# Designing an antibody Fv against an Hpt domain-containing protein from Hyphomicrobiales

Target sequence: MLIHASFGAPELSSRIGDRHLAEEEHMAKNSAPAIPADETAPVDLAHLHRYTLGNAALDKEVLDLFRQTAPGYLDGLRSADESKAWVEAAHALKGSARAIGAWKVGLIAERLERLPGGPAGVEKPGLIEELAAALAVVDRFIAVLPAPD

Starting Fv, with each chain numbered sequentially: VH: DVQLQESGPSLVKPSQTLSLTCSVTGDSIEFDSWSWIRKFPGNRLEYMGYVLFFGLTYYNPSLKSRISITRDTSKNQYYLDLNSVTTEDTATYYCANNYDGYWGQGTLVTVSA VL: DIVLTQSPATLSVTPGNSVSLSCRASQSVINILHWYQQKSHESPRLLIKAASTRESGIPSRFSGSGSGTDFTLSINSVETEDFGMYFCQQSKESPPTFGGGTKLEIK

In silico complex, binder last:
């Protein structure tokens, strides 16, 4: 039921209509294998492949680096007690999540970056739990991806 | 919004290293894909390579032993070094953000004795 | 490397008429094919991405179609500002490659 996303710079919030459902176009289904655009998946692999300009080995390397670095940004958000450290950790997670196509992580990181009160914000505990859950989903998704050639 | 500007020498001698700078304004380079592309006389375009977050790089195999792309996120700049140039490296060199399709204006580099 | 062959090399047209530019890939690029315009003394400008998605700010007279190995850029009612070079580019596989270009010129 997934529909090819427009490349006209969609933001996650503007594209959450779930899912045309139909799909991927029937021509795409009959072509050589493609990385389907799936903005509801934990990682949008079509976006990632475009980001690496068609380099499957780099797709893997970028995903591995995200898995290595994202926990540190999460820990930084949990422990930050001043605005600069808070914004830097949220900004880094937002940027790296959007680079790989982890749209949900990117949205939560953006909300954290802009959170009223920052590290002292009332909504911090709930958003941190949402972020941790979204990151765990991304981590499991990456862990089961097939290795490139 | 986002603007890219190439800078560097317009004339380089054979066997030297061609070094160019791309200065980016209007957004951070930290997480996007940033490339060097060149256009030869006769309108042929060639992707030279690109740099991603954490400094990951890709180089076109045709250039792999001669090319280096690096960045300095604190200056919001990224760089091209092309070693051991010959007259066949004479081209207009562009920096570009590939995902959004923004290109610099290009800089002509002539390799001549 | 995936070779992109553009035809014709030069296309002469009277403003107001419509044209189609061809790009053929040496192997399938699915829909991961982009179109650029480059006017004299300007940098390339992205027109169409992913075969058919028009970039923001690009006039509706430009449209792209095709998949697999055969792609077309159509320009309906060509305007004088449209003359210049047109390149296709694939990013299905590394290295990304460009076609040789089609020059669109006034008839």
């Amino acid at each position: 039921m997934l529909i090819h996303a427009s490349f006209g710079a969609p933001e996650l919030s503007s594209r959450i209509g779930d899912r045309h459902l139909a799909e991927e176009e029937h021509m795409a289904k009959n072509s050589a294998p493609a990385i389907p655009a799936d903005e509801t998946a934990p990682v949008d692999l079509a976006h990632l492949h475009r980001y690496t300009l068609g380099n499957a080995a780099l797709d893997k390397e970028v995903l591995d680096l995200f898995r290595q670095t994202a926990p540190g940004y999460l820990d930084g958000l949990r422990s930050a007690d001043e605005s600069k450290a808070w914004v830097e950790a949220a900004h880094a997670l937002k940027g790296s999540a959007r680079a790989i196509g982890a749209w949900k992580v990117g949205l939560i990181a953006e909300r954290l970056e802009r959170l009223p009160g920052g590290p002292a914000g009332v909504e911090k505990p709930g958003l941190i739990e949402e972020l941790a859950a979204a990151l765990a989903v991304v981590d499991r998704f990456i862990a089961v991806l097939p290795a490139p050639d | 919004d986002v603007q890219l500007q190439e800078s560097g020498p317009s004339l380089v001698k054979p066997s030297q290293t061609l070094s160019l700078t791309c200065s980016v304004t209007g957004d951070s380079i930290e997480f996007d894909s940033w490339s060097w592309i060149r256009k030869f006389p006769g309108n042929r375009l060639e992707y030279m390579g690109y740099v991603l977050f954490f400094g990951l790089t890709y180089y076109n195999p045709s250039l792999k032993s001669r090319i280096s792309i690096t960045r300095d996120t604190s200056k919001n700049q990224y760089y091209l070094d092309l070693n051991s140039v010959t007259t066949e490296d004479t081209a207009t060199y562009y920096c570009a953000n590939n995902y959004d399709g923004y290109w610099g204006q290009g800089t002509l580099v002539t390799v001549s004795a | 490397d995936i070779v992109l062959t553009q035809s014709p090399a030069t296309l002469s047209v009277t403003p107001g008429n419509s044209v189609s530019l061809s790009c053929r890939a040496s192997q399938s690029v699915i829909n991961i094919l982009h179109w650029y315009q480059q006017k004299s003394h300007e940098s390339p400008r992205l027109l169409i991405k992913a075969a058919s998605t028009r970039e923001s700010g690009i006039p509706s007279r430009f449209s792209g179609s095709g998949s697999g190995t055969d792609f077309t850029l159509s320009i309906n009612s060509v305007e004088t500002e449209d003359f210049g070079m047109y390149f296709c580019q694939q990013s299905k596989e590394s290295p990304p490659t460009f076609g040789g270009g089609t020059k669109l010129e006034i008839k």

All structures and effects described here come from prediction rather than measurement, and real binding may differ.

## Round 1: VH Phe31→Trp/VH Tyr99→Phe

Together, VH Phe31→Trp/VH Tyr99→Phe are predicted to favor binding, and the pair becomes the running best. In CDR-H1, VH Trp31 keeps the backbone hydrogen bond to target Tyr51 and lays a broader ring over target Ala92, Gly95 and Ser96, small residues that leave a helix surface accessible. In CDR-H3, VH Phe99 still meets target His47 and Arg50 and adds Tyr51, though the backbone hydrogen bond to Arg50 is lost. This round cannot separate the contributions of the two mutations.

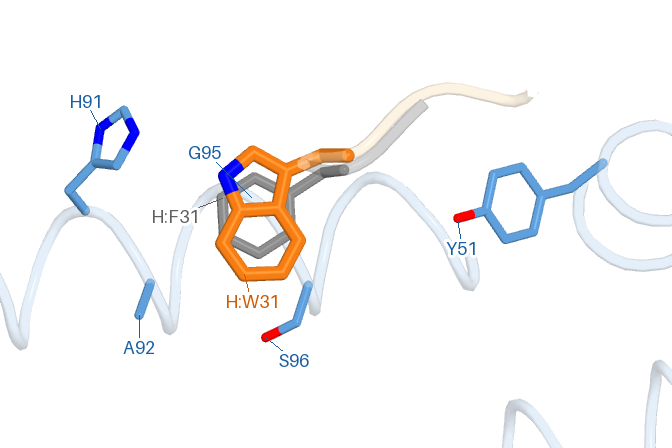
VH Phe31→Trp near target Tyr51, Ala92, Gly95 and Ser96, with the old side chain gray, the new one orange and target residues blue. These views use one predicted model apiece and draw its polar contacts as dashes; the description keeps to bonds found in a majority of the models.

## Round 2: VL Lys49→Glu

The predicted affinity improves with VL Lys49→Glu, which is carried forward. The framework lysine places a positive charge close to target Arg50, whereas glutamate forms a salt bridge with it. Turning repulsion into attraction is the likely benefit, even though VH Leu56 loses touch with target Leu58.

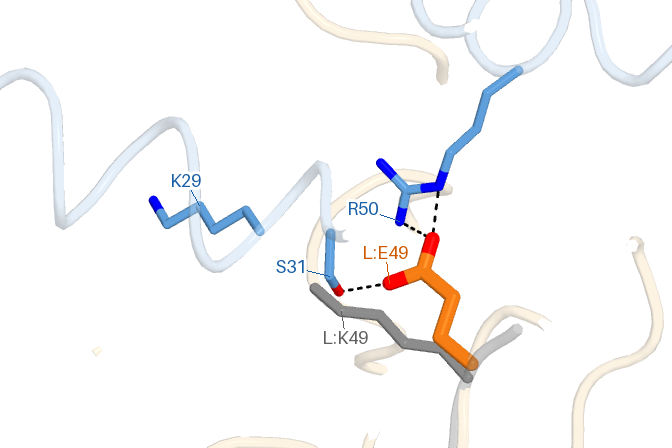
VL Lys49→Glu with target Lys29, Ser31 and Arg50.

## Round 3: VL Ser91→Pro

Judged against the running best, VL Ser91→Pro confers diminished predicted binding and is discarded. In CDR-L3, the serine rests against target Leu53 and makes a main-chain hydrogen bond with Gly54. Proline loses both interactions and touches target Met1 instead. Its ring restricts the backbone, which probably spoils the fit to this target loop.

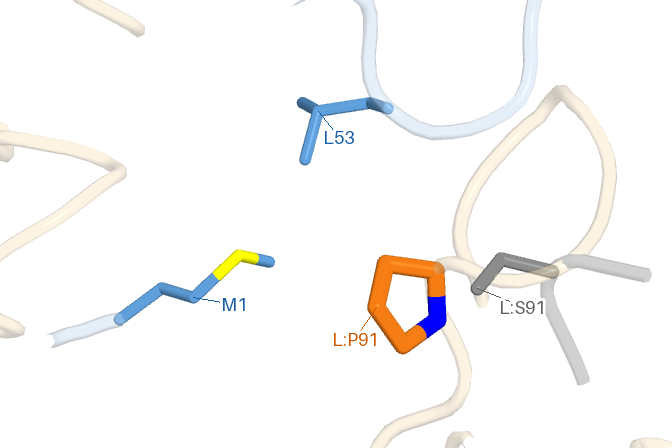
VL Ser91→Pro with target Met1 and Leu53.

## Round 4: VH Leu52→Phe/VL Glu93→Ala

In the model, VH Leu52→Phe/VL Glu93→Ala strongly disfavors binding and is dropped. VH Leu52, in CDR-H2, lies against target Tyr51 and Leu58. Phenylalanine adds Thr52 and Val62, but neighboring VH Phe53 loses its hydrogen bond to target Tyr51 and its contacts with Leu65 and Ser96. VL Glu93 only grazes the target, and alanine makes no lasting contact. Crowding by the new ring is plausible, although the mutations are not separated.

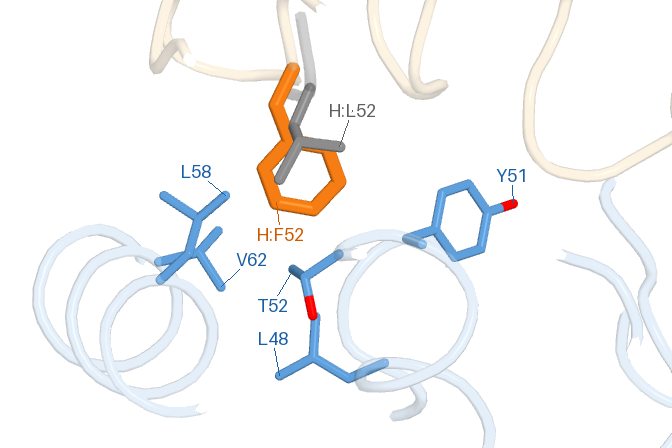
VH Leu52→Phe with target Tyr51, Thr52, Leu58 and Val62.

## Round 5: VH Leu52→Met

Predicted affinity is essentially unaltered by VH Leu52→Met, so leucine stays. Methionine trades target Tyr51 and Leu58 for Thr52 and Val62. VH Phe53 again loses its hydrogen bond and its contact with target Leu65, so those losses alone cannot explain the previous round. A flexible side chain may allow compensating contacts, such as that of VH Asp32 with target Tyr51.

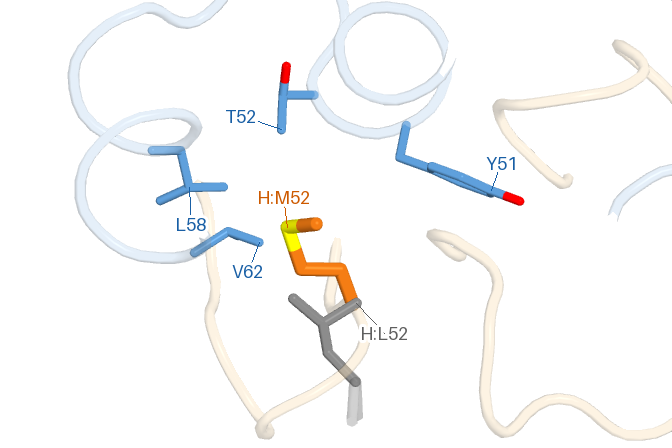
VH Leu52→Met with target Tyr51, Thr52, Leu58 and Val62.

## Round 6: VH Glu30→Tyr

Relative to the running best, VH Glu30→Tyr weakens predicted binding and is rejected. The glutamate only brushes target His91, and tyrosine finds no stable partner. The cost may be indirect, since adjacent VH Trp31 loses its backbone hydrogen bond to target Tyr51.

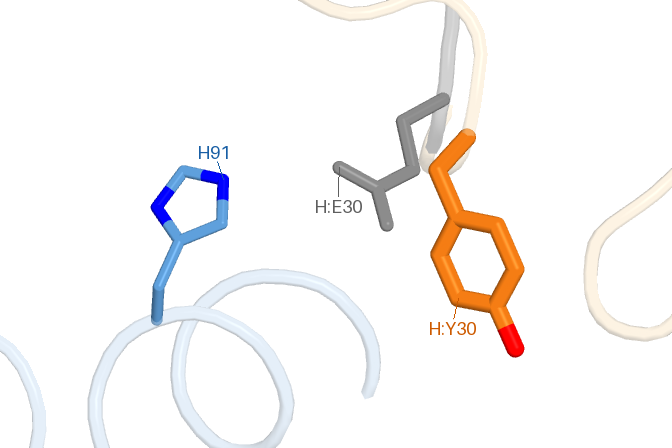
VH Glu30→Tyr with target His91.

## Round 7: VH Phe99→Tyr

The reversion VH Phe99→Tyr is predicted to disfavor binding sharply, so phenylalanine is retained. Both rings contact target His47 and Arg50, and the only other contact change is a lost hydrogen bond between VL Ser94 and target Asn55. The contacts do little to explain so large an effect. Still, this isolates one mutation from round 1 and shows that the hydroxyl is unwelcome in this background.

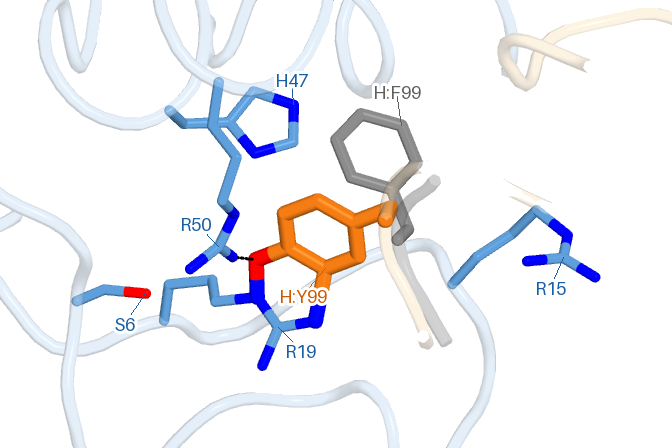
VH Phe99→Tyr with target His47 and Arg50.

## Round 8: VH Trp31→Ile/VH Phe54→Ile

Expected affinity is severely compromised by VH Trp31→Ile/VH Phe54→Ile, and neither is kept. In the running best, VH Trp31 covers the target surface around Gly95, while VH Phe54 in CDR-H2 meets target Leu65, Thr69 and Tyr73. The variant cannot be placed reliably on the target, so its contacts are unknown. Compact, branched side chains may be poor substitutes for flat rings at either or both sites.

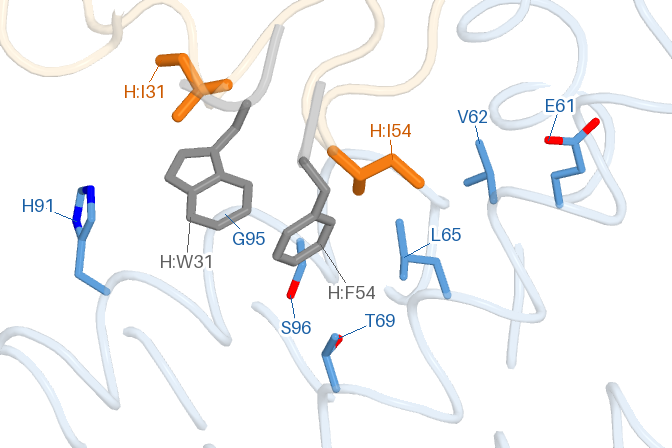
VH Trp31→Ile/VH Phe54→Ile laid onto the earlier pose, with target Leu65, Thr69, Gly95 and Ser96.

## Round 9: VH Trp31→Phe/VH Asn98→Asp

Compared with the running best, VH Trp31→Phe/VH Asn98→Asp confers greatly diminished predicted binding and is set aside. VH Phe31 preserves the tryptophan's contacts. In CDR-H3, VH Asp98 still touches target Leu53 but loses the asparagine's hydrogen bond to the Arg50 backbone. Aspartate cannot donate to a carbonyl and brings charge next to a nonpolar residue. That makes it a likely cause, though the smaller ring may also contribute.

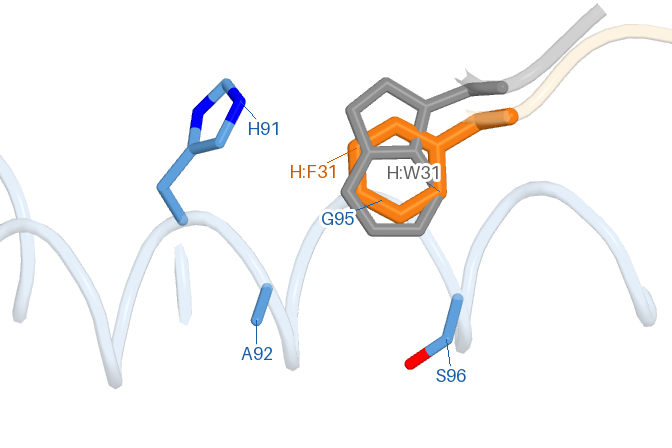
VH Trp31→Phe with target His91, Ala92, Gly95 and Ser96.

## Round 10: VH Phe53→Trp

Within CDR-H2, VH Phe53→Trp is computed to disfavor binding and is not adopted. Phenylalanine sits among target Val62, Leu65, Ser96, Ala99 and Ile100. Tryptophan keeps the backbone hydrogen bond to target Tyr51 and reaches Phe66, but gives up Ala99 and Ile100, while VH Leu52 and VH Leu56 each lose a contact. This largely hydrophobic pocket appears better sized for the smaller ring.

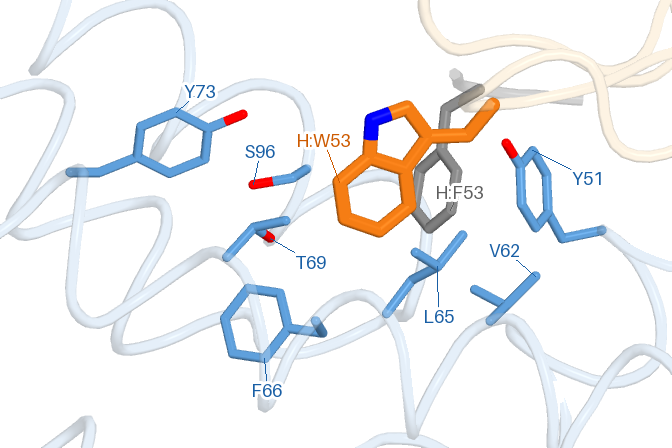
VH Phe53→Trp with target Tyr51, Val62, Leu65, Phe66 and Ser96.

## Round 11: VH Leu52→Met/VL Asn31→Met

Modelled affinity remains about the same with VH Leu52→Met/VL Asn31→Met, and the running best stands. VH Met52 exchanges target Tyr51 for Thr52 and Val62 while keeping Leu58. In CDR-L1, VL Met31 meets target Met27, where asparagine merely skims Ala34. The Fv adopts a different pose, so these new contacts need not reflect a local improvement in fit.

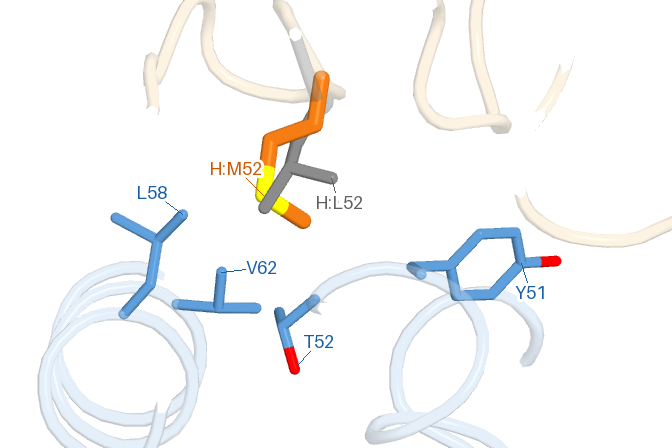
VH Leu52→Met with target Tyr51, Thr52, Leu58 and Val62.

## Round 12: VL Asn31→His

Against the running best, VL Asn31→His confers no appreciable change in predicted binding and is not kept. The faint contact with target Ala34 disappears, and histidine forms nothing lasting in its place. The position seems peripheral.

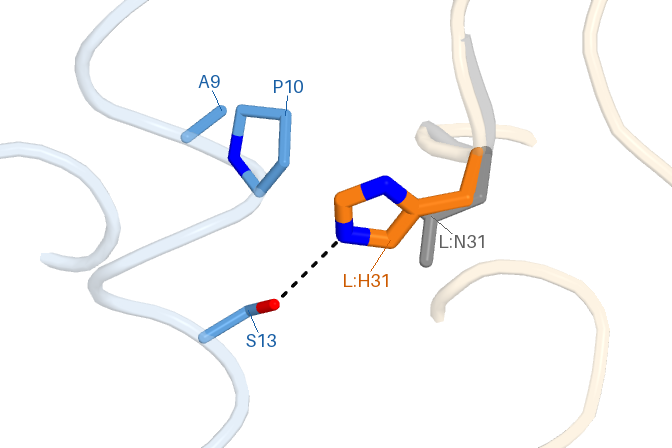
VL Asn31→His with target Ala9, Pro10 and Ser13.

## Round 13: VL Ala50→Met

Within CDR-L2, VL Ala50→Met has a roughly neutral influence on predicted binding, so alanine remains. Alanine makes no persistent target contact, and methionine only just reaches target Arg50. Extra hydrophobic length probably offers little beside this charged side chain.

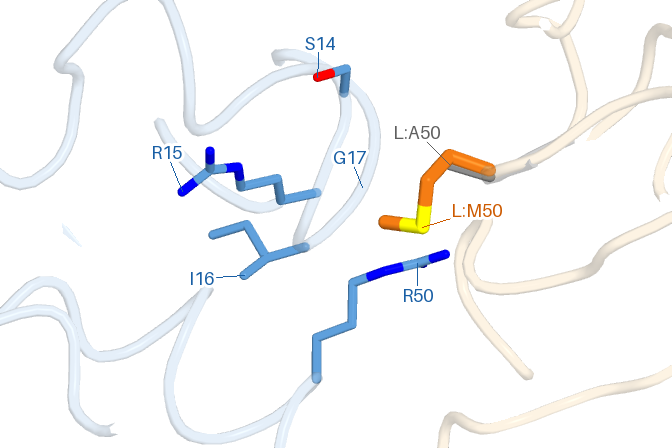
VL Ala50→Met with target Arg15, Ile16 and Arg50.

## Round 14: VH Asp27→Glu/VH Leu52→Phe

Predicted affinity is heavily compromised by VH Asp27→Glu/VH Leu52→Phe, and the pair is discarded. Neither acid at VH position 27 engages the target consistently. VH Phe52 gains target Thr52 and Val62 but leaves Tyr51, and VH Phe53 loses its hydrogen bond along with target Leu65 and Ile100. Phenylalanine has now accompanied a large decline with different partner mutations, which suggests, without proving, that a rigid ring is too bulky here.

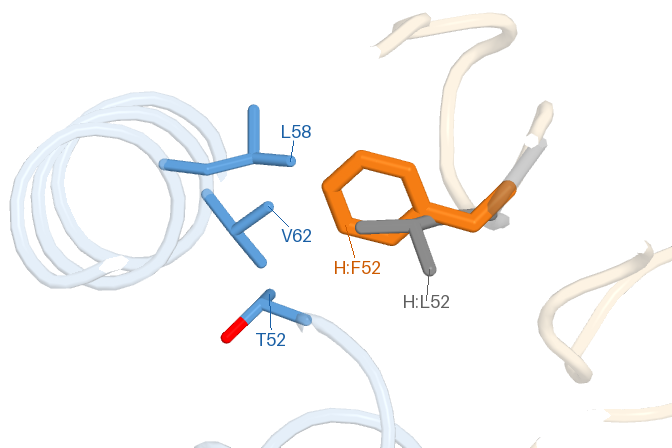
VH Leu52→Phe with target Thr52, Leu58 and Val62.

## Round 15: VH Ser33→Thr

Judged against the running best, VH Ser33→Thr confers improved predicted binding and is carried forward. At this stage the CDR-H1 serine simply touches target Tyr51. Threonine hydrogen-bonds to that residue's backbone, as serine does in the starting design, and also contacts target Leu53. Its added methyl group may both orient the hydroxyl and supply nonpolar surface.

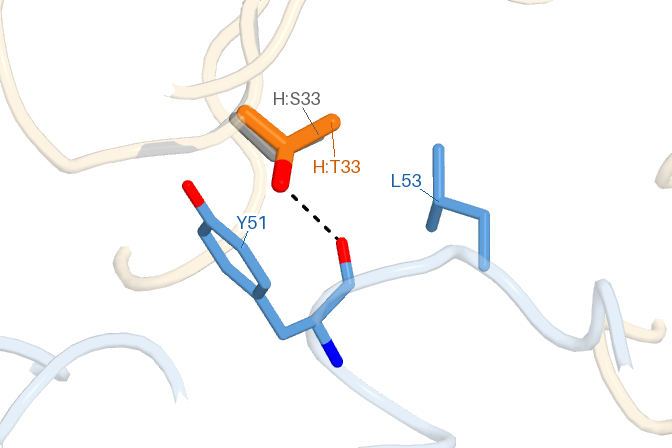
VH Ser33→Thr with target Tyr51 and Leu53.

## Round 16: VH Trp31→Leu

In the prediction, VH Trp31→Leu strongly disfavors binding, and tryptophan is retained. Leucine keeps only target Gly95, losing Ala92, Ser96 and the backbone hydrogen bond to Tyr51. Because this mutation is made alone, it supports the inference that the shallow helix surface needs a broad ring rather than hydrophobicity alone.

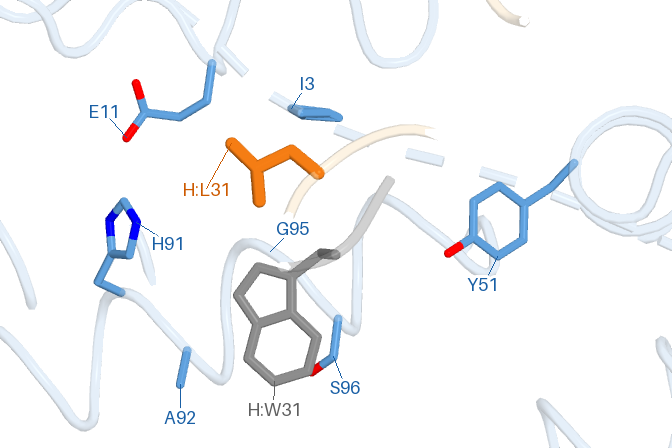
VH Trp31→Leu with target Tyr51, Ala92, Gly95 and Ser96.

## Round 17: VH Ser35→Tyr

Computed affinity is greatly compromised by VH Ser35→Tyr, which is rejected. The CDR-H1 serine lies at the fringe of target Leu53. Tyrosine contacts that leucine directly, but VH Tyr47 and VH Asn98 both lose it. The ring probably intrudes into a cradle that is already well formed.

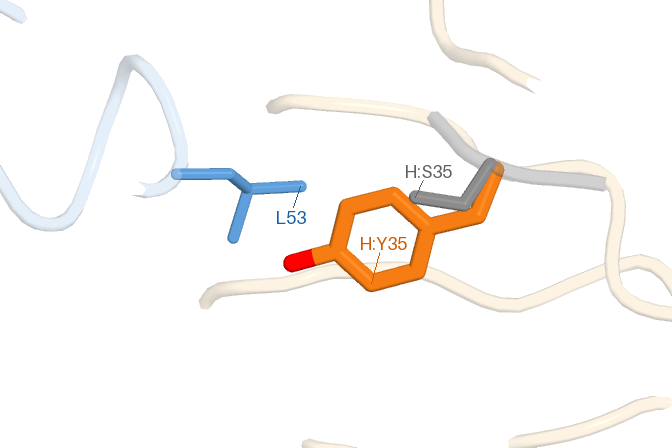
VH Ser35→Tyr with target Leu53.

## The resulting design

The best design overall carries VH Phe31→Trp/VH Ser33→Thr/VH Tyr99→Phe/VL Lys49→Glu. It is predicted to bind far better than the starting Fv, and its interface is modelled with confidence.

Final sequence: VH: DVQLQESGPSLVKPSQTLSLTCSVTGDSIEWDTWSWIRKFPGNRLEYMGYVLFFGLTYYNPSLKSRISITRDTSKNQYYLDLNSVTTEDTATYYCANNFDGYWGQGTLVTVSA VL: DIVLTQSPATLSVTPGNSVSLSCRASQSVINILHWYQQKSHESPRLLIEAASTRESGIPSRFSGSGSGTDFTLSINSVETEDFGMYFCQQSKESPPTFGGGTKLEIK

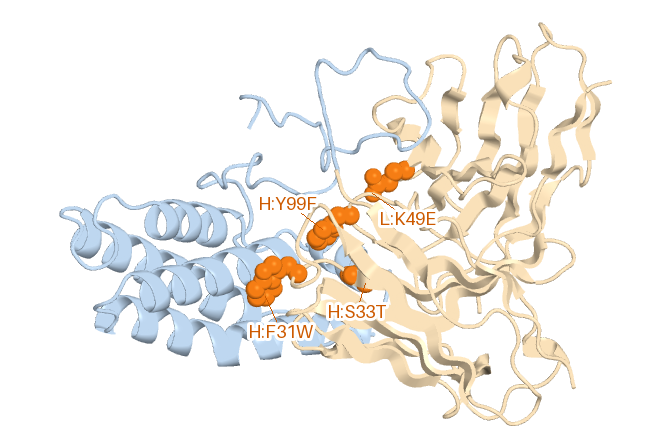
The final complex, with the target pale blue, the binder pale orange and the side chains that differ from the start as orange spheres.

## What this target wants from a binder

The predictions favor aromatic rings matched to each helical patch: VH Trp31 over target Ala92, Gly95 and Ser96, VH Phe53 in the pocket between Val62 and Ile100, and VH Phe99 against His47 and Arg50. VH Phe54 and VH Leu56 extend this coverage around target Leu65, while VH position 52 suits leucine or methionine.

Around target residues 50 to 55, the predictions favor precise polar partners. VL Glu49 complements the charge of Arg50, VH Asn98 and VH Thr33 hydrogen-bond to the backbone of Arg50 and Tyr51, and VL Ser91 and VL Ser94 hold Gly54. Target Leu53 needs room, best left by a small residue at VH position 35.

The changes to avoid, according to the predictions, are a positive charge beside target Arg50, proline at VL position 91, an aliphatic residue at VH position 31, tyrosine at VH positions 30, 35 or 99, and tryptophan at VH position 53. Phenylalanine at VH position 52 and aspartate at VH position 98 are also suspect, though neither is tested alone.